# Reading an Antibody Interface on Dodecin

The starting design is an antibody Fv whose loops rest on a helix of the target, dodecin, and on the loop that follows it. All structures and binding effects here are computed and would need confirming by experiment.

Target: MPEGSVARVTEISARSDTSFEDAVKTGLARAEETLRGVKSAWIKEQSVDVDQGGIVAYRVNMLVTFVLE

Starting design: VH: QVQLVQSGAEVKKPGASVKVSCKAFGYTFTDYFIHWVRQAPGQGLEWVGWIYIRLAVIKYAQKFQGRVTMTRDTSISTAYMELSRLRSDDTAVYYCARMRRLDDPEDEDVWGQGTMVTVSS VL: DIQMTQSPSSVSASVGDRVTIACRASQDIGNKLNWYQQRPGKAPQLLIYAADNLDSGVPSRFSGSGSGTDFTLTINSLQPEDFATYYCQQRDFNSSTFGGGTKLEIK

The two are predicted to dock like this:
């Protein structure tokens, strides 16, 4: 935690049919839909779904930090 | 002072496309989502989709997938909705809206004045 | 997309009456439910967000309740300006669908 400040951390799960980058952007949008003040996201884990030898989904779980006022 | 101003009414033929603009005033345009909602004459509200302006993350209602495109130009604080292959049942008032965040007590809901799009057969 | 079923489709009531409008989601949406008021010829105006929070400037005669799939808007002691159409809206991240609306008419 930063000195003297308070932050909220929320775990957000997101997916994309396109890429991990798009999944992260989707997760950040999900966070911004709930509360302003997103400052950082720590990528907890990433995974892919595979069907018939091809990637069909990109998944990310991330810990999103909001700075509270 | 927060305001959304939309482009003027449009009359189109079936099969054409329409592009409605929504210019934002009085706030940091990139910090927010813009939703598009339409209302056919005498009918209820129908959500078309949203765009998160900063990252251009977009969701479309399933009904419009493949016919609608949402874009924005951050240099002029303007969002756009384009609907293609128009048909008579696309006749509606199209609103843009900056909808308040779910958990933010200081956010506010702001709607444009609406743009009438008439598709005549 | 999540379907929102709103009932009744219309209500006739008098000034001073208490009116209750229901909204049901096709799946659990937590408290992610808004209520809008729309006067003829005007853009919708937010009344209630997150199921039970009044938007700024909304009179206290309006209240919302519910969570999960079943939600209620209540208007106590109707005023002449309350005769309008009311919509619920779900705010799931993947869609933001509206209910079919409830037209509140003067008796």
């Amino acid at each position: 935690m930063p000195e003297g400040s308070v932050a909220r951390v929320t775990e957000i799960s997101a997916r994309s049919d396109t890429s991990f980058e798009d999944a992260v952007k989707t997760g950040l949008a999900r966070a911004e839909e709930t509360l302003r003040g997103v400052k950082s996201a720590w990528i907890k884990e990433q995974s892919v779904d595979v069907d018939q030898g091809g990637i069909v989904a990109y998944r990310v779980n991330m810990l999103v930090t909001f700075v509270l006022e | 002072q927060v305001q959304l101003v939309q482009s003027g009414a449009e009359v189109k033929k079936p099969g054409a496309s329409v592009k409605v603009s929504c210019k934002a005033f009085g706030y940091t345009f990139t910090d927010y989502f813009i939703h598009w909602v339409r209302q056919a004459p005498g009918q209820g509200l129908e959500w078309v989709g949203w765009i998160y302006i900063r990252l251009a993350v977009i969701k479309y209602a399933q009904k419009f997938q493949g016919r609608v495109t949402m874009t924005r130009d951050t240099s002029i604080s303007t969002a756009y909705m384009e609907l293609s292959r128009l048909r008579s049942d696309d006749t509606a008032v199209y609103y843009c809206a900056r909808m308040r965040r779910l958990d933010d007590p200081e956010d506010e809901d702001v709607w444009g004045q609406g743009t009438m799009v008439t598709v005549s057969s | 997309d999540i379907q929102m079923t709103q009932s009744p489709s219309s209500v006739s009531a008098s000034v001073g009456d208490r009116v209750t409008i229901a909204c049901r989601a096709s799946q659990d949406i937590g408290n992610k439910l808004n209520w809008y008021q729309q006067r003829p010829g005007k853009a919708p105006q937010l009344l209630i967000y997150a199921a039970d929070n009044l938007d700024s400037g909304v009179p206290s005669r309006f209240s919302g309740s519910g969570s999960g799939t079943d939600f209620t808007l209540t208007i106590n002691s109707l005023q002449p300006e309350d005769f309008a159409t009311y919509y619920c809206q779900q705010r799931d991240f993947n869609s933001s669908t509206f209910g079919g609306g409830t037209k509140l008419e003067i008796k």

Numbering runs sequentially along each chain. Heavy F33, Y52, L55 and V57 and light F93 cover the target helix from K25 to E33. The heavy CDR-H3 loop follows the helix end and surrounds target R36 with acidic side chains.

## CDR-H3 and the neighbouring aromatics

Problem: Heavy R101 hydrogen-bonds to the backbone of target E32, pairs with its charge and lies along E33 to R36. Heavy L102 touches target E33 and T34, bonding backbone to backbone with E33. What does heavy R101P/L102I do?

Solution: It is predicted to weaken binding greatly, and the antibody cannot be reliably placed. Proline removes the charge and may distort the loop, though the two changes are not separated.

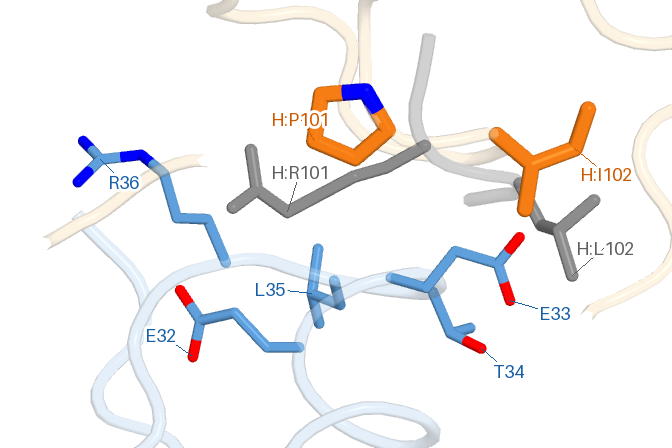
Heavy R101P/L102I beside target E32 to R36, with old side chains gray, new ones orange and target residues blue. Each close-up shows one of several predicted models, with close polar atoms joined by dashes; the text follows the consensus of the predictions, so the two can differ.

Problem: Heavy D107 forms a salt bridge with target R36, and light F93 covers target T26, A29 and R30. How does heavy D107Q/light F93Q fare?

Solution: Predicted binding weakens sharply. Heavy Q107 makes no lasting contact, light Q93 only grazes R30, and heavy D104 also releases R36. Lost charge pairing and lost packing may both contribute.

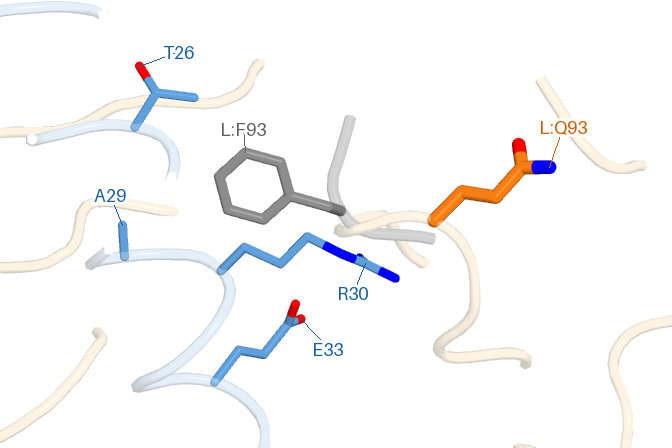
Light F93Q beside target T26, A29, R30 and E33.

Problem: What if heavy R101Y puts a ring where arginine pairs with target E32?

Solution: The change is predicted to weaken binding greatly. No dependable placement emerges; a rigid, neutral ring probably substitutes poorly for a flexible cation.

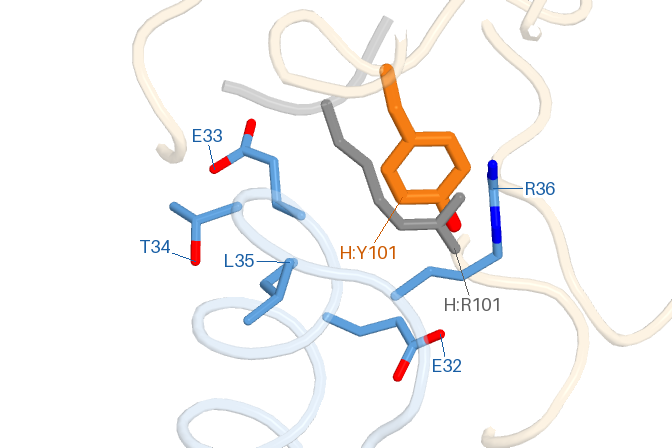
Heavy R101Y beside target E32 to R36.

Problem: Heavy Y32 and E106 each just brush target R36. What follows from heavy Y32E/E106D?

Solution: Predicted binding is essentially unchanged, so the starting design stays. The new glutamate pairs with R36, but heavy D106 has no stable contact and heavy L102 loses its hold on target E33 and T34. Gain and loss may cancel.

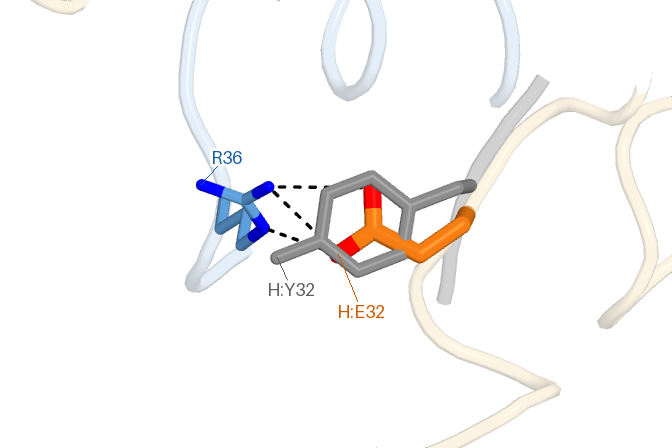
Heavy Y32E beside target R36.

Problem: Heavy Y52 rests on target A29 and E32, and light F93 on T26, A29 and R30. What happens with heavy Y52L/light F93L?

Solution: This step is predicted to weaken binding. The antibody shifts, with heavy L52 losing A29 and light L93 losing T26. Despite new contacts elsewhere, leucines seem to cover the helix less well than rings.

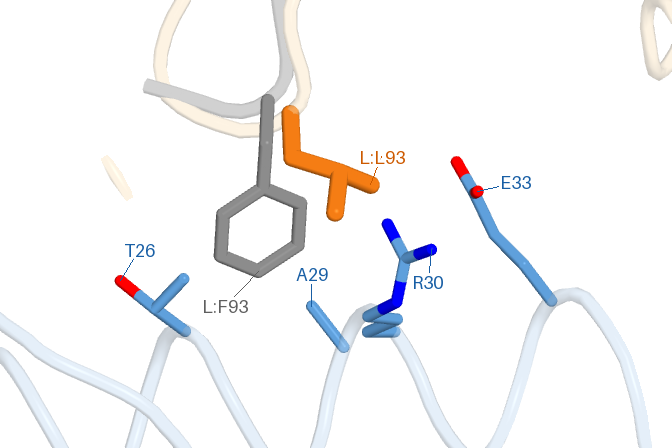
Light F93L near target T26, A29, R30 and E33, with the old binder laid onto the new pose.

Problem: Heavy R101 stretches from target E32 to R36. What does the small, polar side chain of heavy R101T do?

Solution: Binding is expected to weaken greatly, and the docking becomes uncertain. Threonine likely lacks both the reach and the charge for this site.

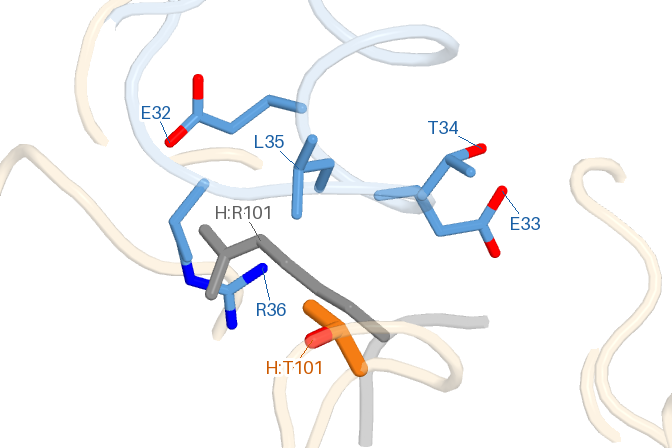
Heavy R101T beside target E32 to R36.

Problem: Heavy D104 lies against target L35 and forms a salt bridge with R36, while light R91 skims target E33. What about heavy D104A/light R91H?

Solution: The pair is predicted to weaken binding severely, leaving no trustworthy model of the complex. Losing the salt bridge is a plausible cause, but the histidine may contribute.

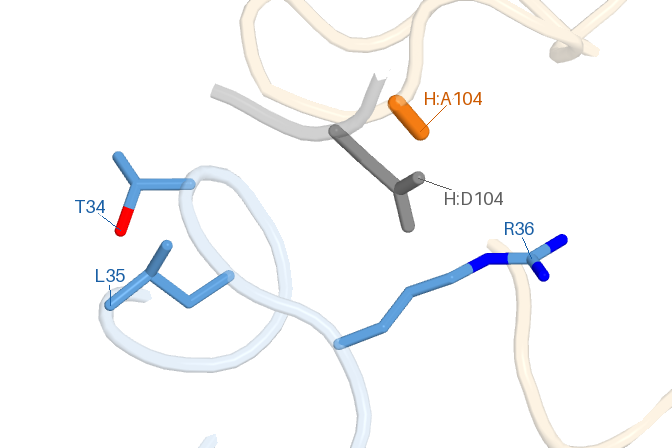
Heavy D104A beside target T34, L35 and R36.

Problem: Heavy F33 touches target A29, E32 and E33, and light F93 touches T26, A29 and R30. How does heavy F33K/light F93W compare?

Solution: Modelled binding weakens greatly, with no settled placement. Burying lysine may be costly, or tryptophan may crowd the helix. The starting design remains the best design so far.

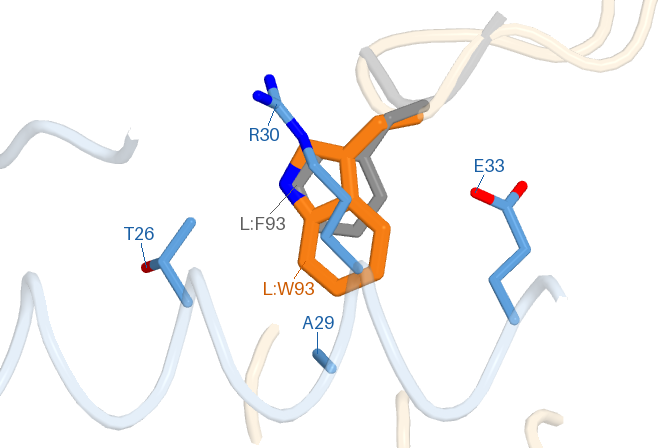
Light F93W near target T26, A29, R30 and E33, with the variant laid onto the earlier design's pose.

## The end of the target helix

Problem: Heavy R101 pairs with target E32 and also sits near the positive R36. Heavy D103 bonds backbone to backbone with target T34. What does heavy R101K/D103E do?

Solution: It is predicted to strengthen binding and becomes the best design so far. Lysine keeps the bonds to E32 without the close approach to R36's charge, which probably eases repulsion. Heavy E103 keeps its backbone bond and adds packing against T34, while heavy E106 replaces D107 as a partner for R36.

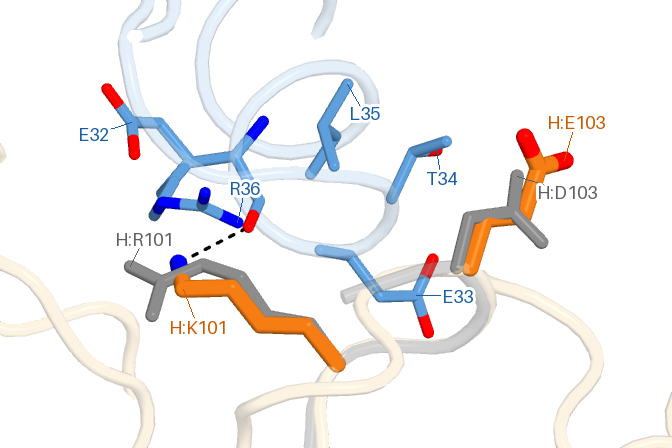
Heavy R101K/D103E beside target E32 to R36.

## The heavy loops around target L28 and E32

Problem: Heavy L55 lies against target K25 and L28. With heavy R101K/D103E carried forward, what does heavy L55Q do?

Solution: Predicted binding weakens. Glutamine still meets K25 but loses L28, suggesting that this patch prefers a nonpolar partner.

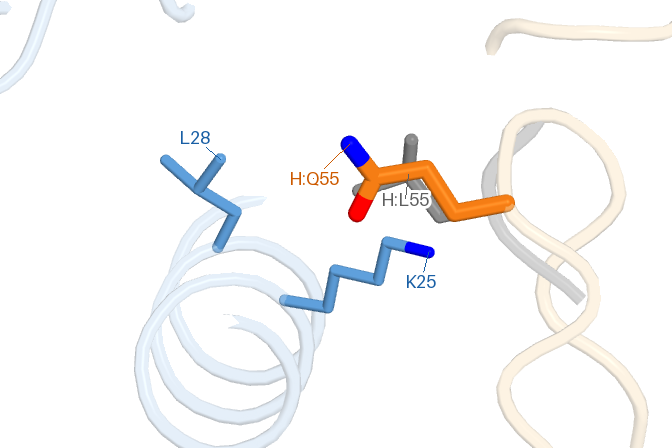
Heavy L55Q beside target K25 and L28.

Problem: Heavy D31 makes only glancing contact with target E32. What comes of heavy D31P?

Solution: The change is predicted to strengthen binding and joins the best design so far. Proline itself hardly meets the target, but heavy Y52 gains contact with target L28 and a hydrogen bond to E32. Heavy R54 takes over the E32 salt bridge from heavy K101, and heavy F33 loses touch with E32. Stiffening CDR-H1 or removing a negative charge near E32 may favor this arrangement.

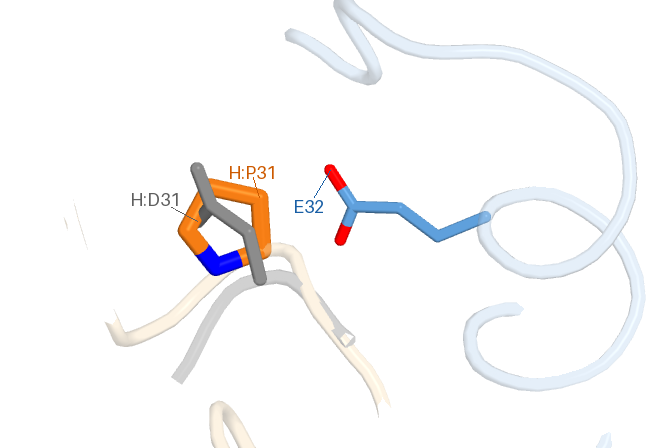
Heavy D31P beside target E32.

Problem: Heavy K101 now bonds to the backbone of target E32 and touches E33, L35 and R36. What if heavy K101R restores arginine?

Solution: Binding is expected to weaken, so lysine stays. Arginine regains the E32 salt bridge but again approaches R36's charge, and heavy E106 loses its pairing with R36. This isolates a preference for lysine, probably reflecting less repulsion.

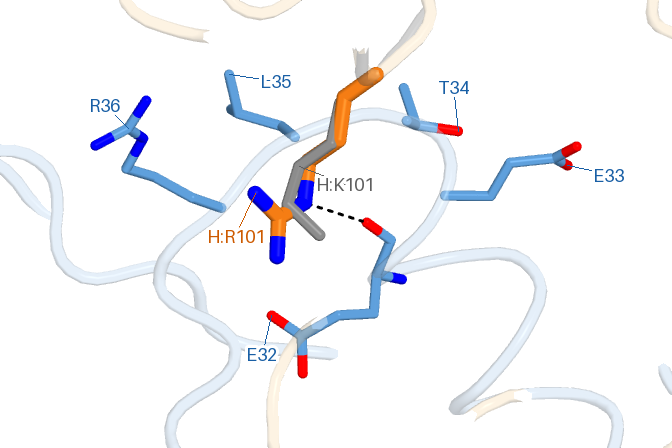
Heavy K101R beside target E32 to R36.

Problem: Heavy Y52 covers target L28 and A29 and hydrogen-bonds to E32. Heavy E103 holds target T34 and by now also pairs with R8. How does heavy Y52F/E103L fare?

Solution: Together they are predicted to weaken binding. The T34 contacts survive, but phenylalanine loses L28 and the hydrogen bond, and leucine cannot pair with R8. Either change could be responsible.

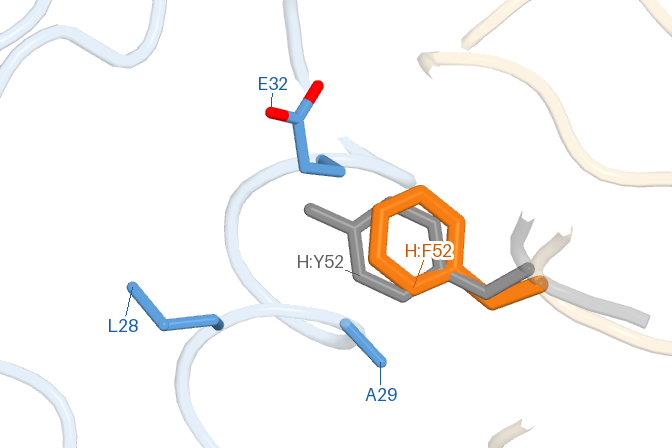
Heavy Y52F beside target L28, A29 and E32.

## The edges of the site

Problem: Heavy E106 forms a salt bridge with target R36, and light R91 grazes target E33. What does heavy E106D/light R91L do?

Solution: Computed binding weakens. Aspartate scarcely reaches R36, light L91 has no lasting contact, and heavy L102 loses its backbone bond to E33. The shorter acid may be the cause, though neither step containing it tests it alone.

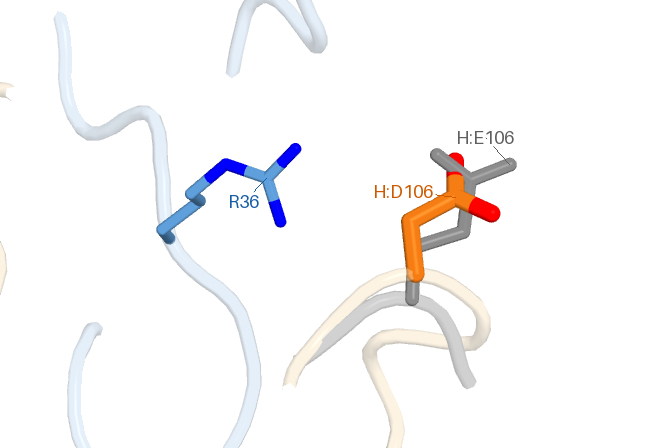
Heavy E106D beside target R36.

Problem: Heavy L55 touches both the charged K25 and the nonpolar L28 of the target. What happens with heavy L55D?

Solution: It is predicted to weaken binding greatly. Aspartate touches K25 without forming a salt bridge and loses L28, while heavy Y52 loses L28 and its hydrogen bond to target E32. As with glutamine, polarity seems to disrupt the patch, and charge more so.

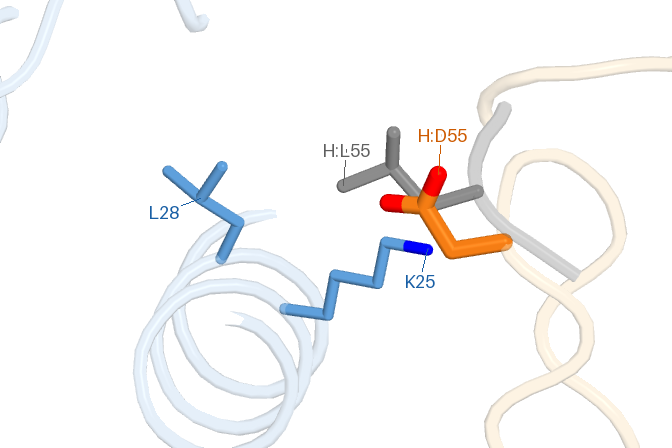
Heavy L55D beside target K25 and L28.

## The whole interface

The best design overall carries heavy D31P/R101K/D103E, which together are predicted to strengthen binding greatly over the start.

Final design: VH: QVQLVQSGAEVKKPGASVKVSCKAFGYTFTPYFIHWVRQAPGQGLEWVGWIYIRLAVIKYAQKFQGRVTMTRDTSISTAYMELSRLRSDDTAVYYCARMRKLEDPEDEDVWGQGTMVTVSS VL: DIQMTQSPSSVSASVGDRVTIACRASQDIGNKLNWYQQRPGKAPQLLIYAADNLDSGVPSRFSGSGSGTDFTLTINSLQPEDFATYYCQQRDFNSSTFGGGTKLEIK

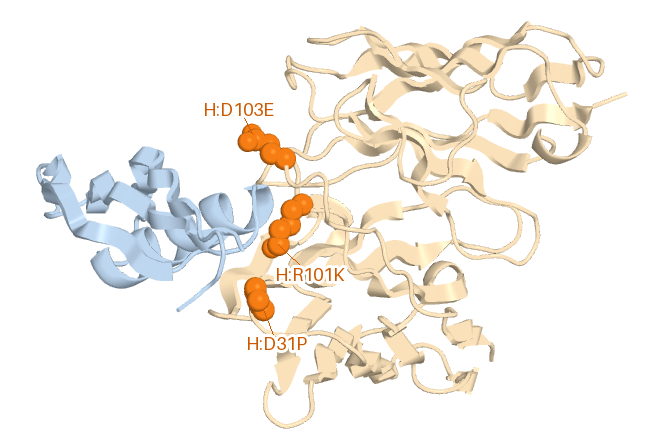
The final complex, with the target pale blue, the binder pale orange and side chains that differ from the start as orange spheres.

Along the target helix, the predictions favor nonpolar cover: phenylalanine at heavy 33 and light 93, leucine at heavy 55, and tyrosine at heavy 52, which also hydrogen-bonds to target E32. Proline at heavy 31 appears to help indirectly.

At the helix end, they favor lysine at heavy 101, backbone pairing through heavy 102 and 103, and acids that reach the target's arginines: heavy E103 for R8, and heavy D104 and E106 for R36.

They argue against polar residues at heavy 55, uncharged residues at heavy 101, and crowding target R36 with positive charge. Replacing the helix-facing rings or trimming the acids paired with R36 also looks unfavorable, although that evidence comes from paired changes.